The target is a helix-hairpin-helix domain-containing protein from Deinococcus.

Target sequence: MPGRTMTRPGMPMMKLAVNIAPETQIAAVPGVGPKLAAAVVHARPFRNSADLIRRVKGIGPKNYVKLGLDRVFTS

Starting antibody Fv, numbered sequentially along its heavy (H:) and light (L:) chains, with target residues left unprefixed below: VH: QVQLVQSGAEVKKPGASVKVSCKASGYTNNNYWLHWVRQAPGQGLEWMGETHMGKDETTYNEKFKGKATMTRDTSTSTAYMELSSLRSEDTAVYYCTILAGFPLYSSYWGQGTLVTVSS VL: DIVMTQTPLSLSVTPGQPASISCRSSQSLLNPDGNNLLEWYLQKPGQSPKLLIYKASERASGVPDRFSGSGSGTDFTLKISRVEAEDVGVYYCFQNRYLPLTFGQGTKLEIK

Predicted structure:
């Protein structure tokens, strides 16, 4: 069973390698869900988060931060 | 060990076209972006655009729309850039490159292709 | 388009002495993830460009520790603590935050 460690209040933030992480793990990030996760997988690979913000429909500079992706995604 | 090998130098007359190739080896799949950069004689580097090697997606620097057409052949891991309606100011070395990114933060550059446009 | 301005455009350095190159961008390169999306490249005579520094301050694999990058936002600096003969070439800063991706005009480093 992959990934039973979940981000919850008071727990350390988990990091995901966005260029290689399974779509299901990306979808499990709070606020992301299956539609955005599919969009992320479709647009990768990303050199950096600016590539991600530019290429992924539904993710912009402001909601990238509001969803905590700046703390969760590594690349 | 990733390697980019470009086609050889070309001499063209104004009004002609040229197609530069860039063959990538050492990759196990086609899920990456390949970029084109030009350098006119004695000048700096200028980004022209990028092509996804596995999908039919290309992003152009607006300056080169209509001049450059970037394509790829996934089965041979080869990118192409065609320059149309050549003029003397198109004389430059044209590089293909895979710019640095996850996981290794290394960049890979072709050896460059000199295109000379003279009457 | 983001304009990248390098100073000086030419630099002549005695071997063993330090060198410093400045790069200024017309817009902030500080991305929402906290990284400055600024790179430094060296193009040695007759060669393709090679990456020296990424994220403004991180050395690429195999780059000697005499090279260091610093700065944030719009102002960035590449320093060479002790210039060696093999460091001759043209140094370019490069921004990868906004399309089109853009290079500085280059700084030619020579040994005197």
């Amino acid at each position: 069973m992959p990934g039973r460690t979940m981000t919850r209040p008071g727990m350390p933030m988990m990091k995901l390698a966005v260029n290689i992480a399974p779509e299901t793990q990306i979808a499990a990030v709070p606020g992301v869900g299956p539609k955005l996760a599919a969009a992320v997988v479709h647009a990768r690979p990303f050199r950096n988060s600016a590539d991600l913000i530019r290429r992924v429909k539904g993710i912009g500079p402001k909601n990238y931060v509001k969803l905590g992706l700046d703390r969760v995604f590594t690349s | 060990q990733v390697q980019l090998v470009q086609s050889g130098a070309e001499v063209k007359k104004p009004g002609a076209s040229v197609k530069v190739s860039c063959k990538a080896s050492g990759y196990t799949n086609n899920n990456y972006w390949l970029h084109w950069v030009r350098q006119a004689p004695g000048q700096g580097l200028e980004w022209m655009g990028e092509t996804h090697m596995g999908k039919d997606e290309t992003t152009y620097n607006e300056k080169f729309k209509g001049k450059a057409t970037m394509t790829r052949d996934t089965s041979t891991s080869t990118a192409y850039m065609e320059l149309s309606s050549l003029r003397s100011e198109d004389t430059a070395v044209y590089y293909c490159t895979i710019l640095a990114g996850f996981p290794l933060y290394s960049s890979y550059w072709g050896q460059g292709t000199l295109v000379t446009v003279s009457s | 388009d983001i304009v990248m301005t390098q100073t000086p455009l030419s630099l002549s350095v005695t071997p063993g002495q330090p060198a410093s190159i400045s790069c200024r961008s017309s817009q902030s390169l500080l991305n929402p993830d906290g990284n400055n999306l600024l790179e430094w490249y060296l193009q040695k005579p007759g060669q393709s460009p090679k990456l020296l520094i990424y994220k403004a301050s991180e050395r690429a694999s195999g780059v000697p520790d005499r090279f260091s990058g610093s700065g944030s936002g719009t102002d960035f600096t590449l320093k060479i603590s002790r210039v060696e003969a093999e460091d001759v070439g043209v140094y370019y800063c490069f921004q990868n935050r906004y399309l089109p991706l853009t290079f500085g005009q280059g700084t030619k480093l020579e040994i005197k």

All structures and binding effects described here are computed, and none has been measured.

The first variant, H:W33R in CDR-H1, is a far better predicted binder. The tryptophan rests against target Arg55. The arginine keeps that contact, lies along Pro45 and hydrogen-bonds to the backbone at Ala43 and Pro45. A long hydrogen-bond donor appears to suit these carbonyls well enough to offset the nearby positive charge of Arg55. The replacement is carried forward.

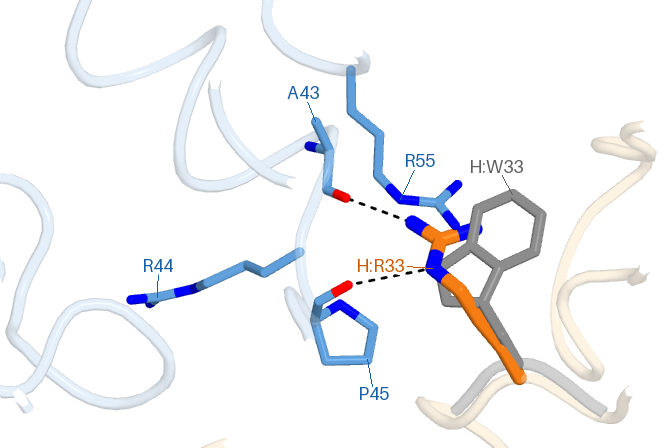
H:W33R beside target Ala43, Arg44, Pro45 and Arg55, with the old side chain gray, the new one orange and the target blue. Throughout, dashed lines are the polar contacts of just the one model drawn; some don't hold up in repeat predictions, and the text doesn't count them.

H:R33Y/H:F102Q ranks far worse than the best design so far, and no reliable binding mode emerges. It removes both the arginine that bonds to the target backbone and the CDR-H3 ring that lies against Val18, Arg47, Asn48 and Ser75. Either loss could be responsible.

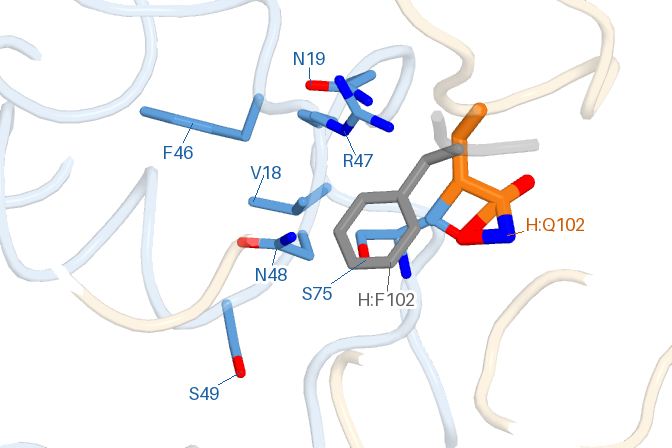
H:F102Q with target Val18, Arg47, Asn48 and Ser75.

H:R33L is expected to be a weaker binder. Leucine makes nonpolar contact with Pro45, Phe46 and Arg47, but its side chain cannot hydrogen-bond. The salt bridge from H:Glu50 to Arg55 also disappears, suggesting that hydrophobic contact here is a poor substitute for the polar network.

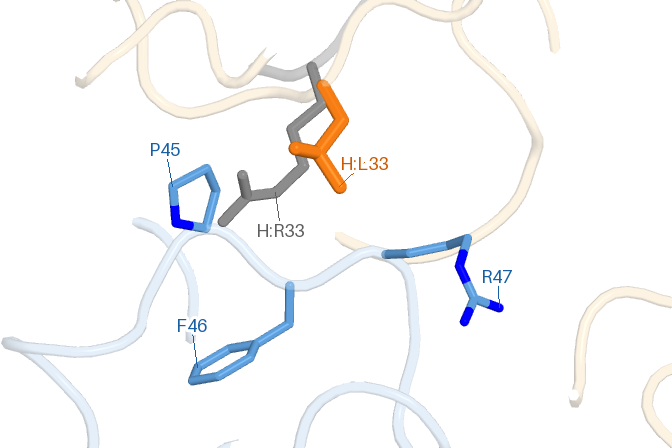
H:R33L with target Pro45, Phe46 and Arg47, the old binder superimposed on the new pose.

In CDR-L1, L:N31L is predicted to be deleterious. Leucine still touches the target helix at Ser49 and Ala50, but forfeits the asparagine's hydrogen bond to Ser49, while the backbone of L:Asn96 loses its bond to Asn48. This spot seems to need a polar partner.

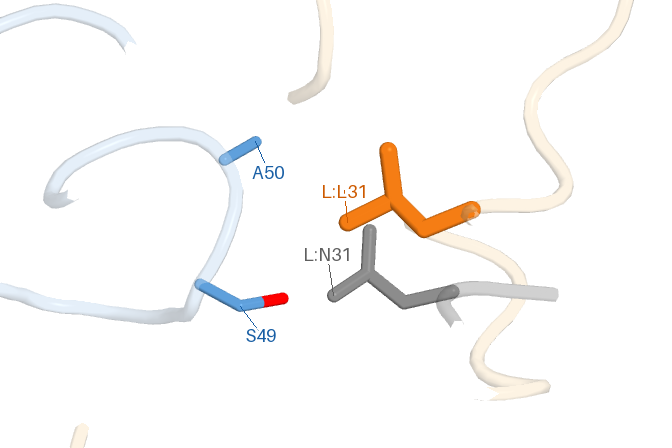
L:N31L next to target Ser49 and Ala50.

H:K55Y/L:L99P is a much poorer predicted binder. In CDR-H2, the lysine donates a hydrogen bond to the backbone of His42, which tyrosine only grazes. In CDR-L3, proline keeps the leucine's contact with Arg54. The lost bond is a plausible cause, though proline may also constrain its loop unfavorably.

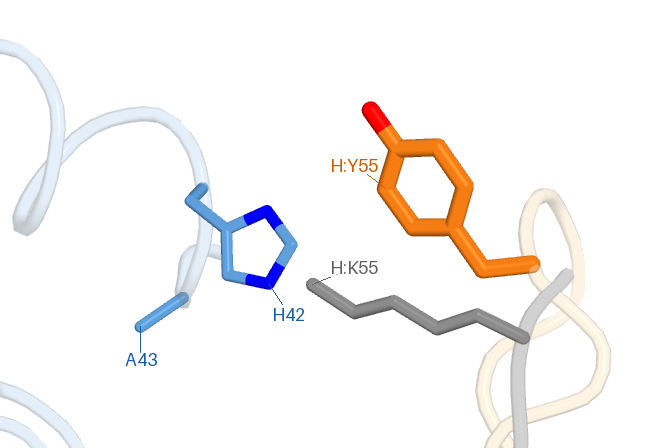
H:K55Y near target His42 and Ala43.

L:D33I ranks far worse, and its placement on the target is uncertain. The CDR-L1 aspartate hydrogen-bonds to Ser49 and sits against Asp70. Isoleucine removes a possible charge repulsion, but a branched hydrocarbon probably fits badly among these polar groups.

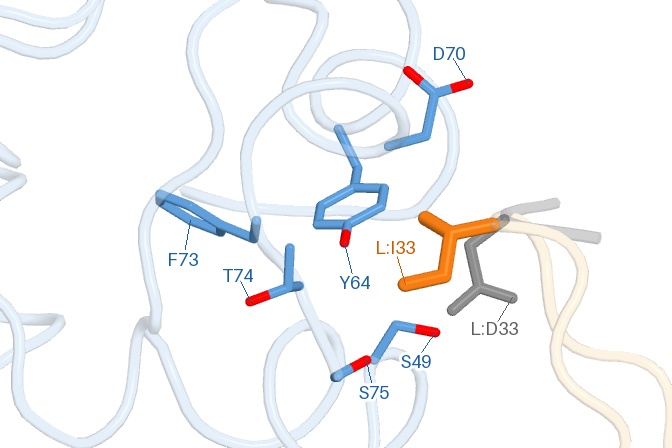
L:D33I with target Ser49, Tyr64 and Asp70.

L:R97P is expected to be a weaker binder. The CDR-L3 arginine only brushes Ala50 and Arg54, and with proline the backbone gains a hydrogen bond to Arg54. However, neighboring L:Asn96 loses its backbone bond to Asn48, so the rigid ring may favor one contact at another's expense.

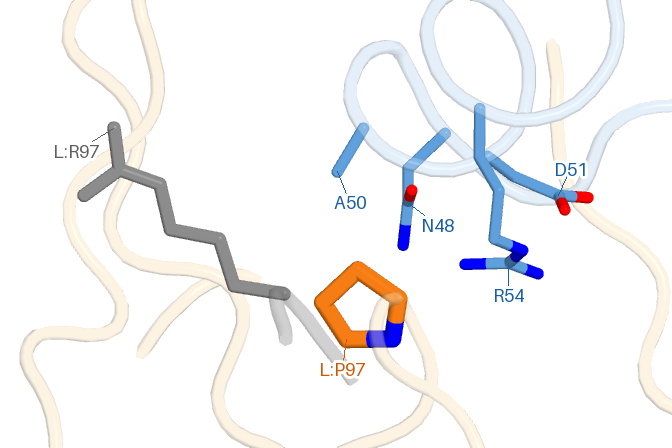
L:R97P with target Asn48, Ala50 and Arg54.

H:R33Q/H:Y105V is a poorer predicted binder. Glutamine bonds to the Pro45 backbone and to Asp51, but the Ala43 bond and the bridge between H:Glu50 and Arg55 are gone. In CDR-H3, valine exchanges the tyrosine's faint contact with Arg47 for an equally faint one with Ser75. This variant cannot separate the two effects.

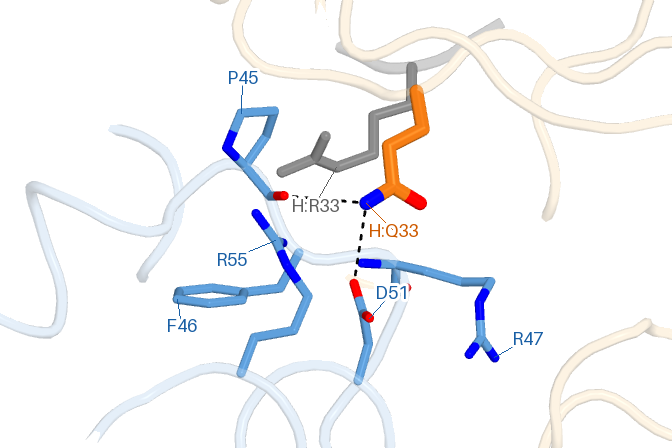
H:R33Q with target Pro45, Arg47, Asp51 and Arg55, the old binder superimposed on the new pose.

L:P32I/L:L99K ranks far worse and yields no dependable model of the complex. The proline has only marginal contact with Val65 and Asp70, but may shape CDR-L1. The lysine puts a positive charge where leucine lay against Arg54. Loop distortion and charge repulsion are both possible explanations.

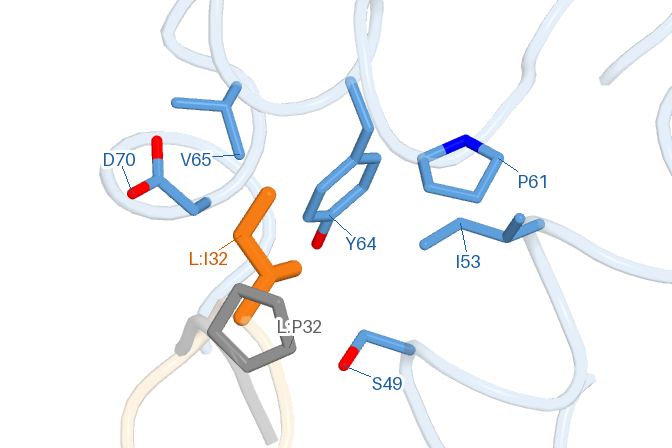
L:P32I near target Val65 and Asp70, the variant superimposed on the earlier design's pose.

H:E57F is predicted to be strongly deleterious, again without a trustworthy binding mode. The CDR-H2 glutamate hardly meets Arg55, so direct contacts explain little. Its negative charge may help beside this basic surface, or the ring may not fit.

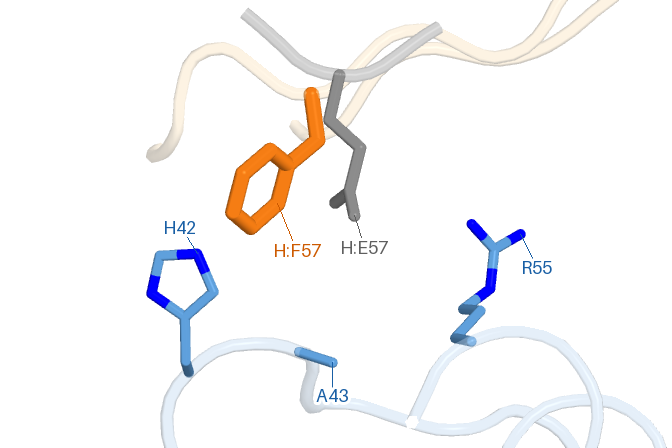
H:E57F near target His42, Ala43 and Arg55.

L:L99Y is expected to be a much weaker binder. Tyrosine preserves the contact with Arg54 and adds a hydrogen bond to Arg55, yet H:Arg33 loses its bond to the Pro45 backbone. The larger side chain may disturb the arrangement around Arg55, so an added bond need not be a net gain.

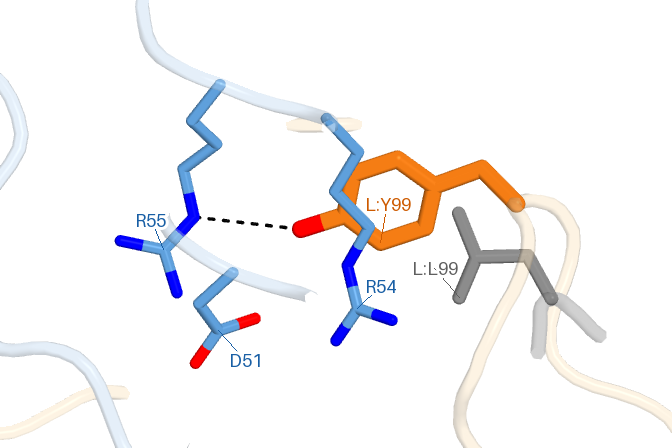
L:L99Y with target Asp51, Arg54 and Arg55.

H:G101F/L:N96D is a better predicted binder. In CDR-H3, where glycine scarcely reaches Arg47, phenylalanine covers both Arg47 and Pro45. In CDR-L3, aspartate retains the asparagine's bonds to Asn48 and adds a salt bridge to Arg47. New hydrogen bonds also link H:His52 to the Arg44 backbone, and the backbones of H:Ala100 and H:Phe102 to Arg47 and Asn19, respectively. Arg47 thus gains both a ring and a countercharge, although their shares of the benefit are unresolved. Both replacements enter the best design so far.

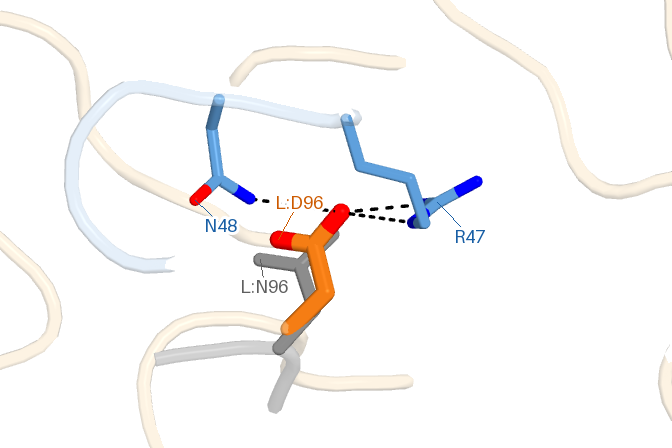
L:N96D beside target Arg47 and Asn48.

On this new background, H:R33Q alone ranks far worse. Glutamine bonds to Arg47, Asp51 and the Pro45 backbone, but not to Ala43. H:Glu50 switches its salt bridge from Arg55 to Arg47 and comes close to the like-charged Asp51. Hydrogen-bonding ability alone seems insufficient at H:33, where arginine's reach and charge probably matter too.

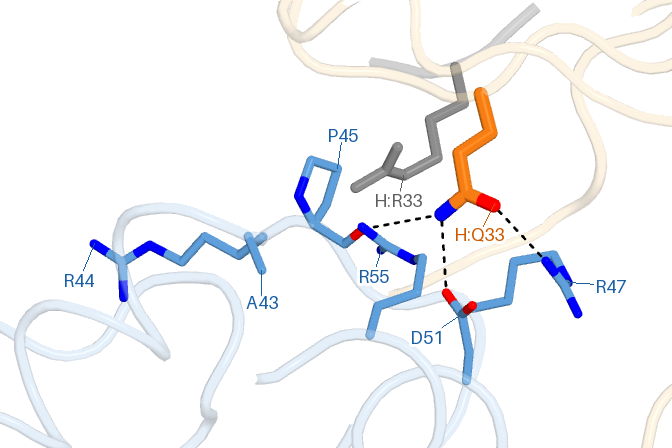
H:R33Q with target Ala43, Pro45, Arg47, Asp51 and Arg55.

L:F94W is predicted to be deleterious. The CDR-L3 phenylalanine lies just within reach of Arg47, whereas tryptophan makes no consistent target contact. H:Phe101 leaves Pro45, and the bonds from H:His52 and H:Ala100 are lost, suggesting that the extra bulk shifts the heavy-chain loops.

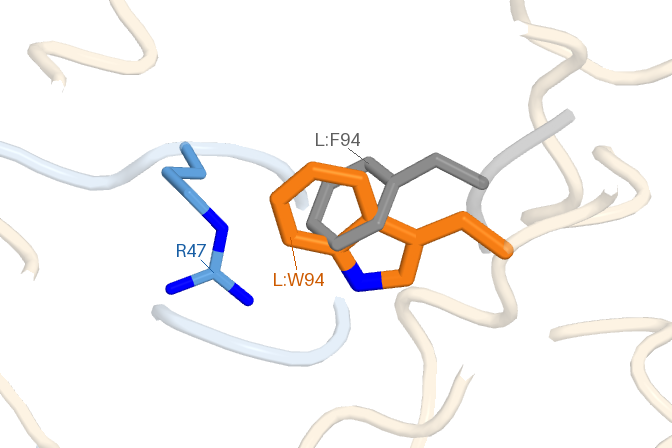
L:F94W near target Arg47.

H:E50D is a poorer predicted binder. The shorter acid in CDR-H2 still forms a salt bridge with Arg55, but H:Arg33 loses both its bond and its close contact with Pro45. Glutamate's length may let both interactions coexist.

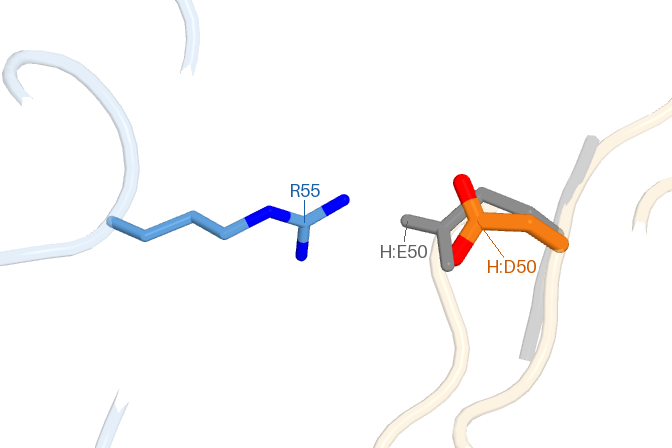
H:E50D beside target Arg55.

H:F101T ranks worse. Threonine touches Arg47 but not Pro45. The bonds from H:His52 and H:Ala100 vanish, as does the salt bridge from L:Glu39 to Arg47. This isolates a contribution from the phenylalanine, whose broad ring probably helps seat the target loop.

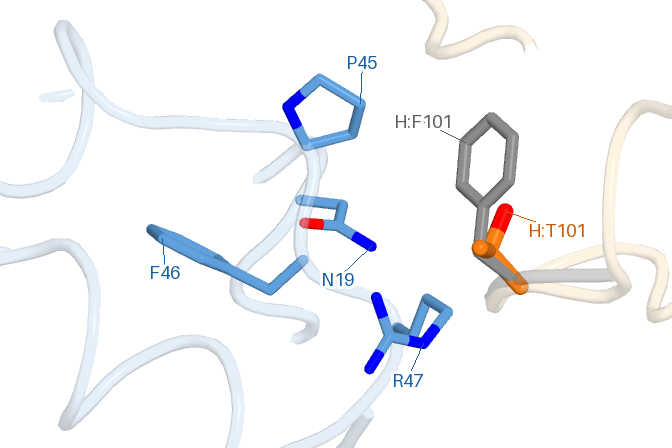
H:F101T with target Pro45, Phe46 and Arg47.

H:A100P is predicted to be neutral. With proline, this CDR-H3 position gives up its backbone bond to Arg47, and L:Glu39 loses its salt bridge to the same residue. A new contact from L:Leu101 to Arg47, or a stiffer loop, may compensate. Alanine is retained.

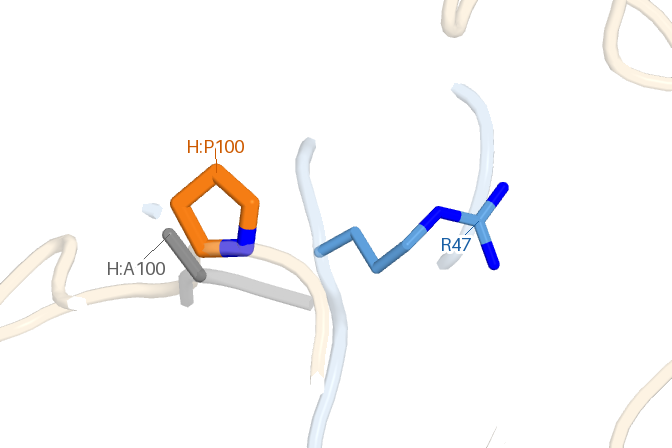
H:A100P near target Arg47.

L:N31D is expected to be a stronger binder and is kept. Aspartate preserves the hydrogen bond to Ser49, and L:Pro32 settles against Ile53 and Tyr64. L:Asp33 now bonds to Ser49 through its backbone, while L:Asp96 loses its backbone bond to Asn48 and some contact with Arg47. Since Ser49 begins a helix, a negative charge may be especially welcome there, though the contacts do not establish this.

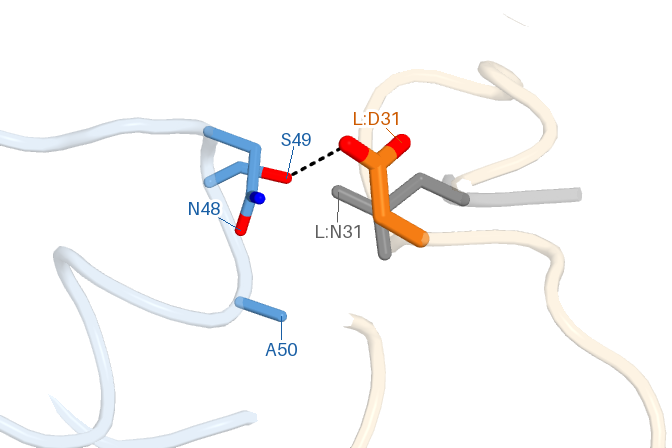
L:N31D beside target Asn48, Ser49 and Ala50.

The best design overall carries H:W33R/H:G101F/L:N31D/L:N96D. It is a far better predicted binder than the starting antibody, and its interface is modelled with confidence.

Final sequence: VH: QVQLVQSGAEVKKPGASVKVSCKASGYTNNNYRLHWVRQAPGQGLEWMGETHMGKDETTYNEKFKGKATMTRDTSTSTAYMELSSLRSEDTAVYYCTILAFFPLYSSYWGQGTLVTVSS VL: DIVMTQTPLSLSVTPGQPASISCRSSQSLLDPDGNNLLEWYLQKPGQSPKLLIYKASERASGVPDRFSGSGSGTDFTLKISRVEAEDVGVYYCFQDRYLPLTFGQGTKLEIK

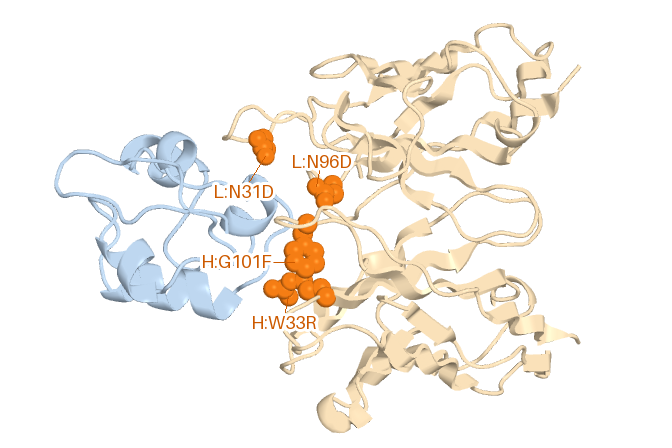
The final complex, with the target pale blue, the binder pale orange and side chains that differ from the start as orange spheres.

The predictions favor a binder that engages the target from His42 to Arg55, through its backbone as well as its side chains. Arginine is clearly preferred at H:33, where it bonds to the backbone from Ala43 to Pro45, with support along this stretch from H:His52 and H:Lys55. Target Arg47 is best served by a broad ring at H:101 that also covers Pro45, together with acids at L:39 and L:96. Arg55 pairs better with glutamate than with aspartate at H:50. Around Ser49, the models favor small hydrogen-bond acceptors, with aspartate at both L:31 and L:33, while leucine at L:99 suits Arg54.

The changes to avoid are hydrophobic replacements at L:31, L:33 and H:57, shorter side chains at H:33, H:50 and H:101, larger rings at L:94 and L:99, and proline at L:97. Even residues with little direct contact can matter, and a new hydrogen bond is predicted to be a poor bargain when it comes at the cost of the hold H:Arg33 has on the target backbone.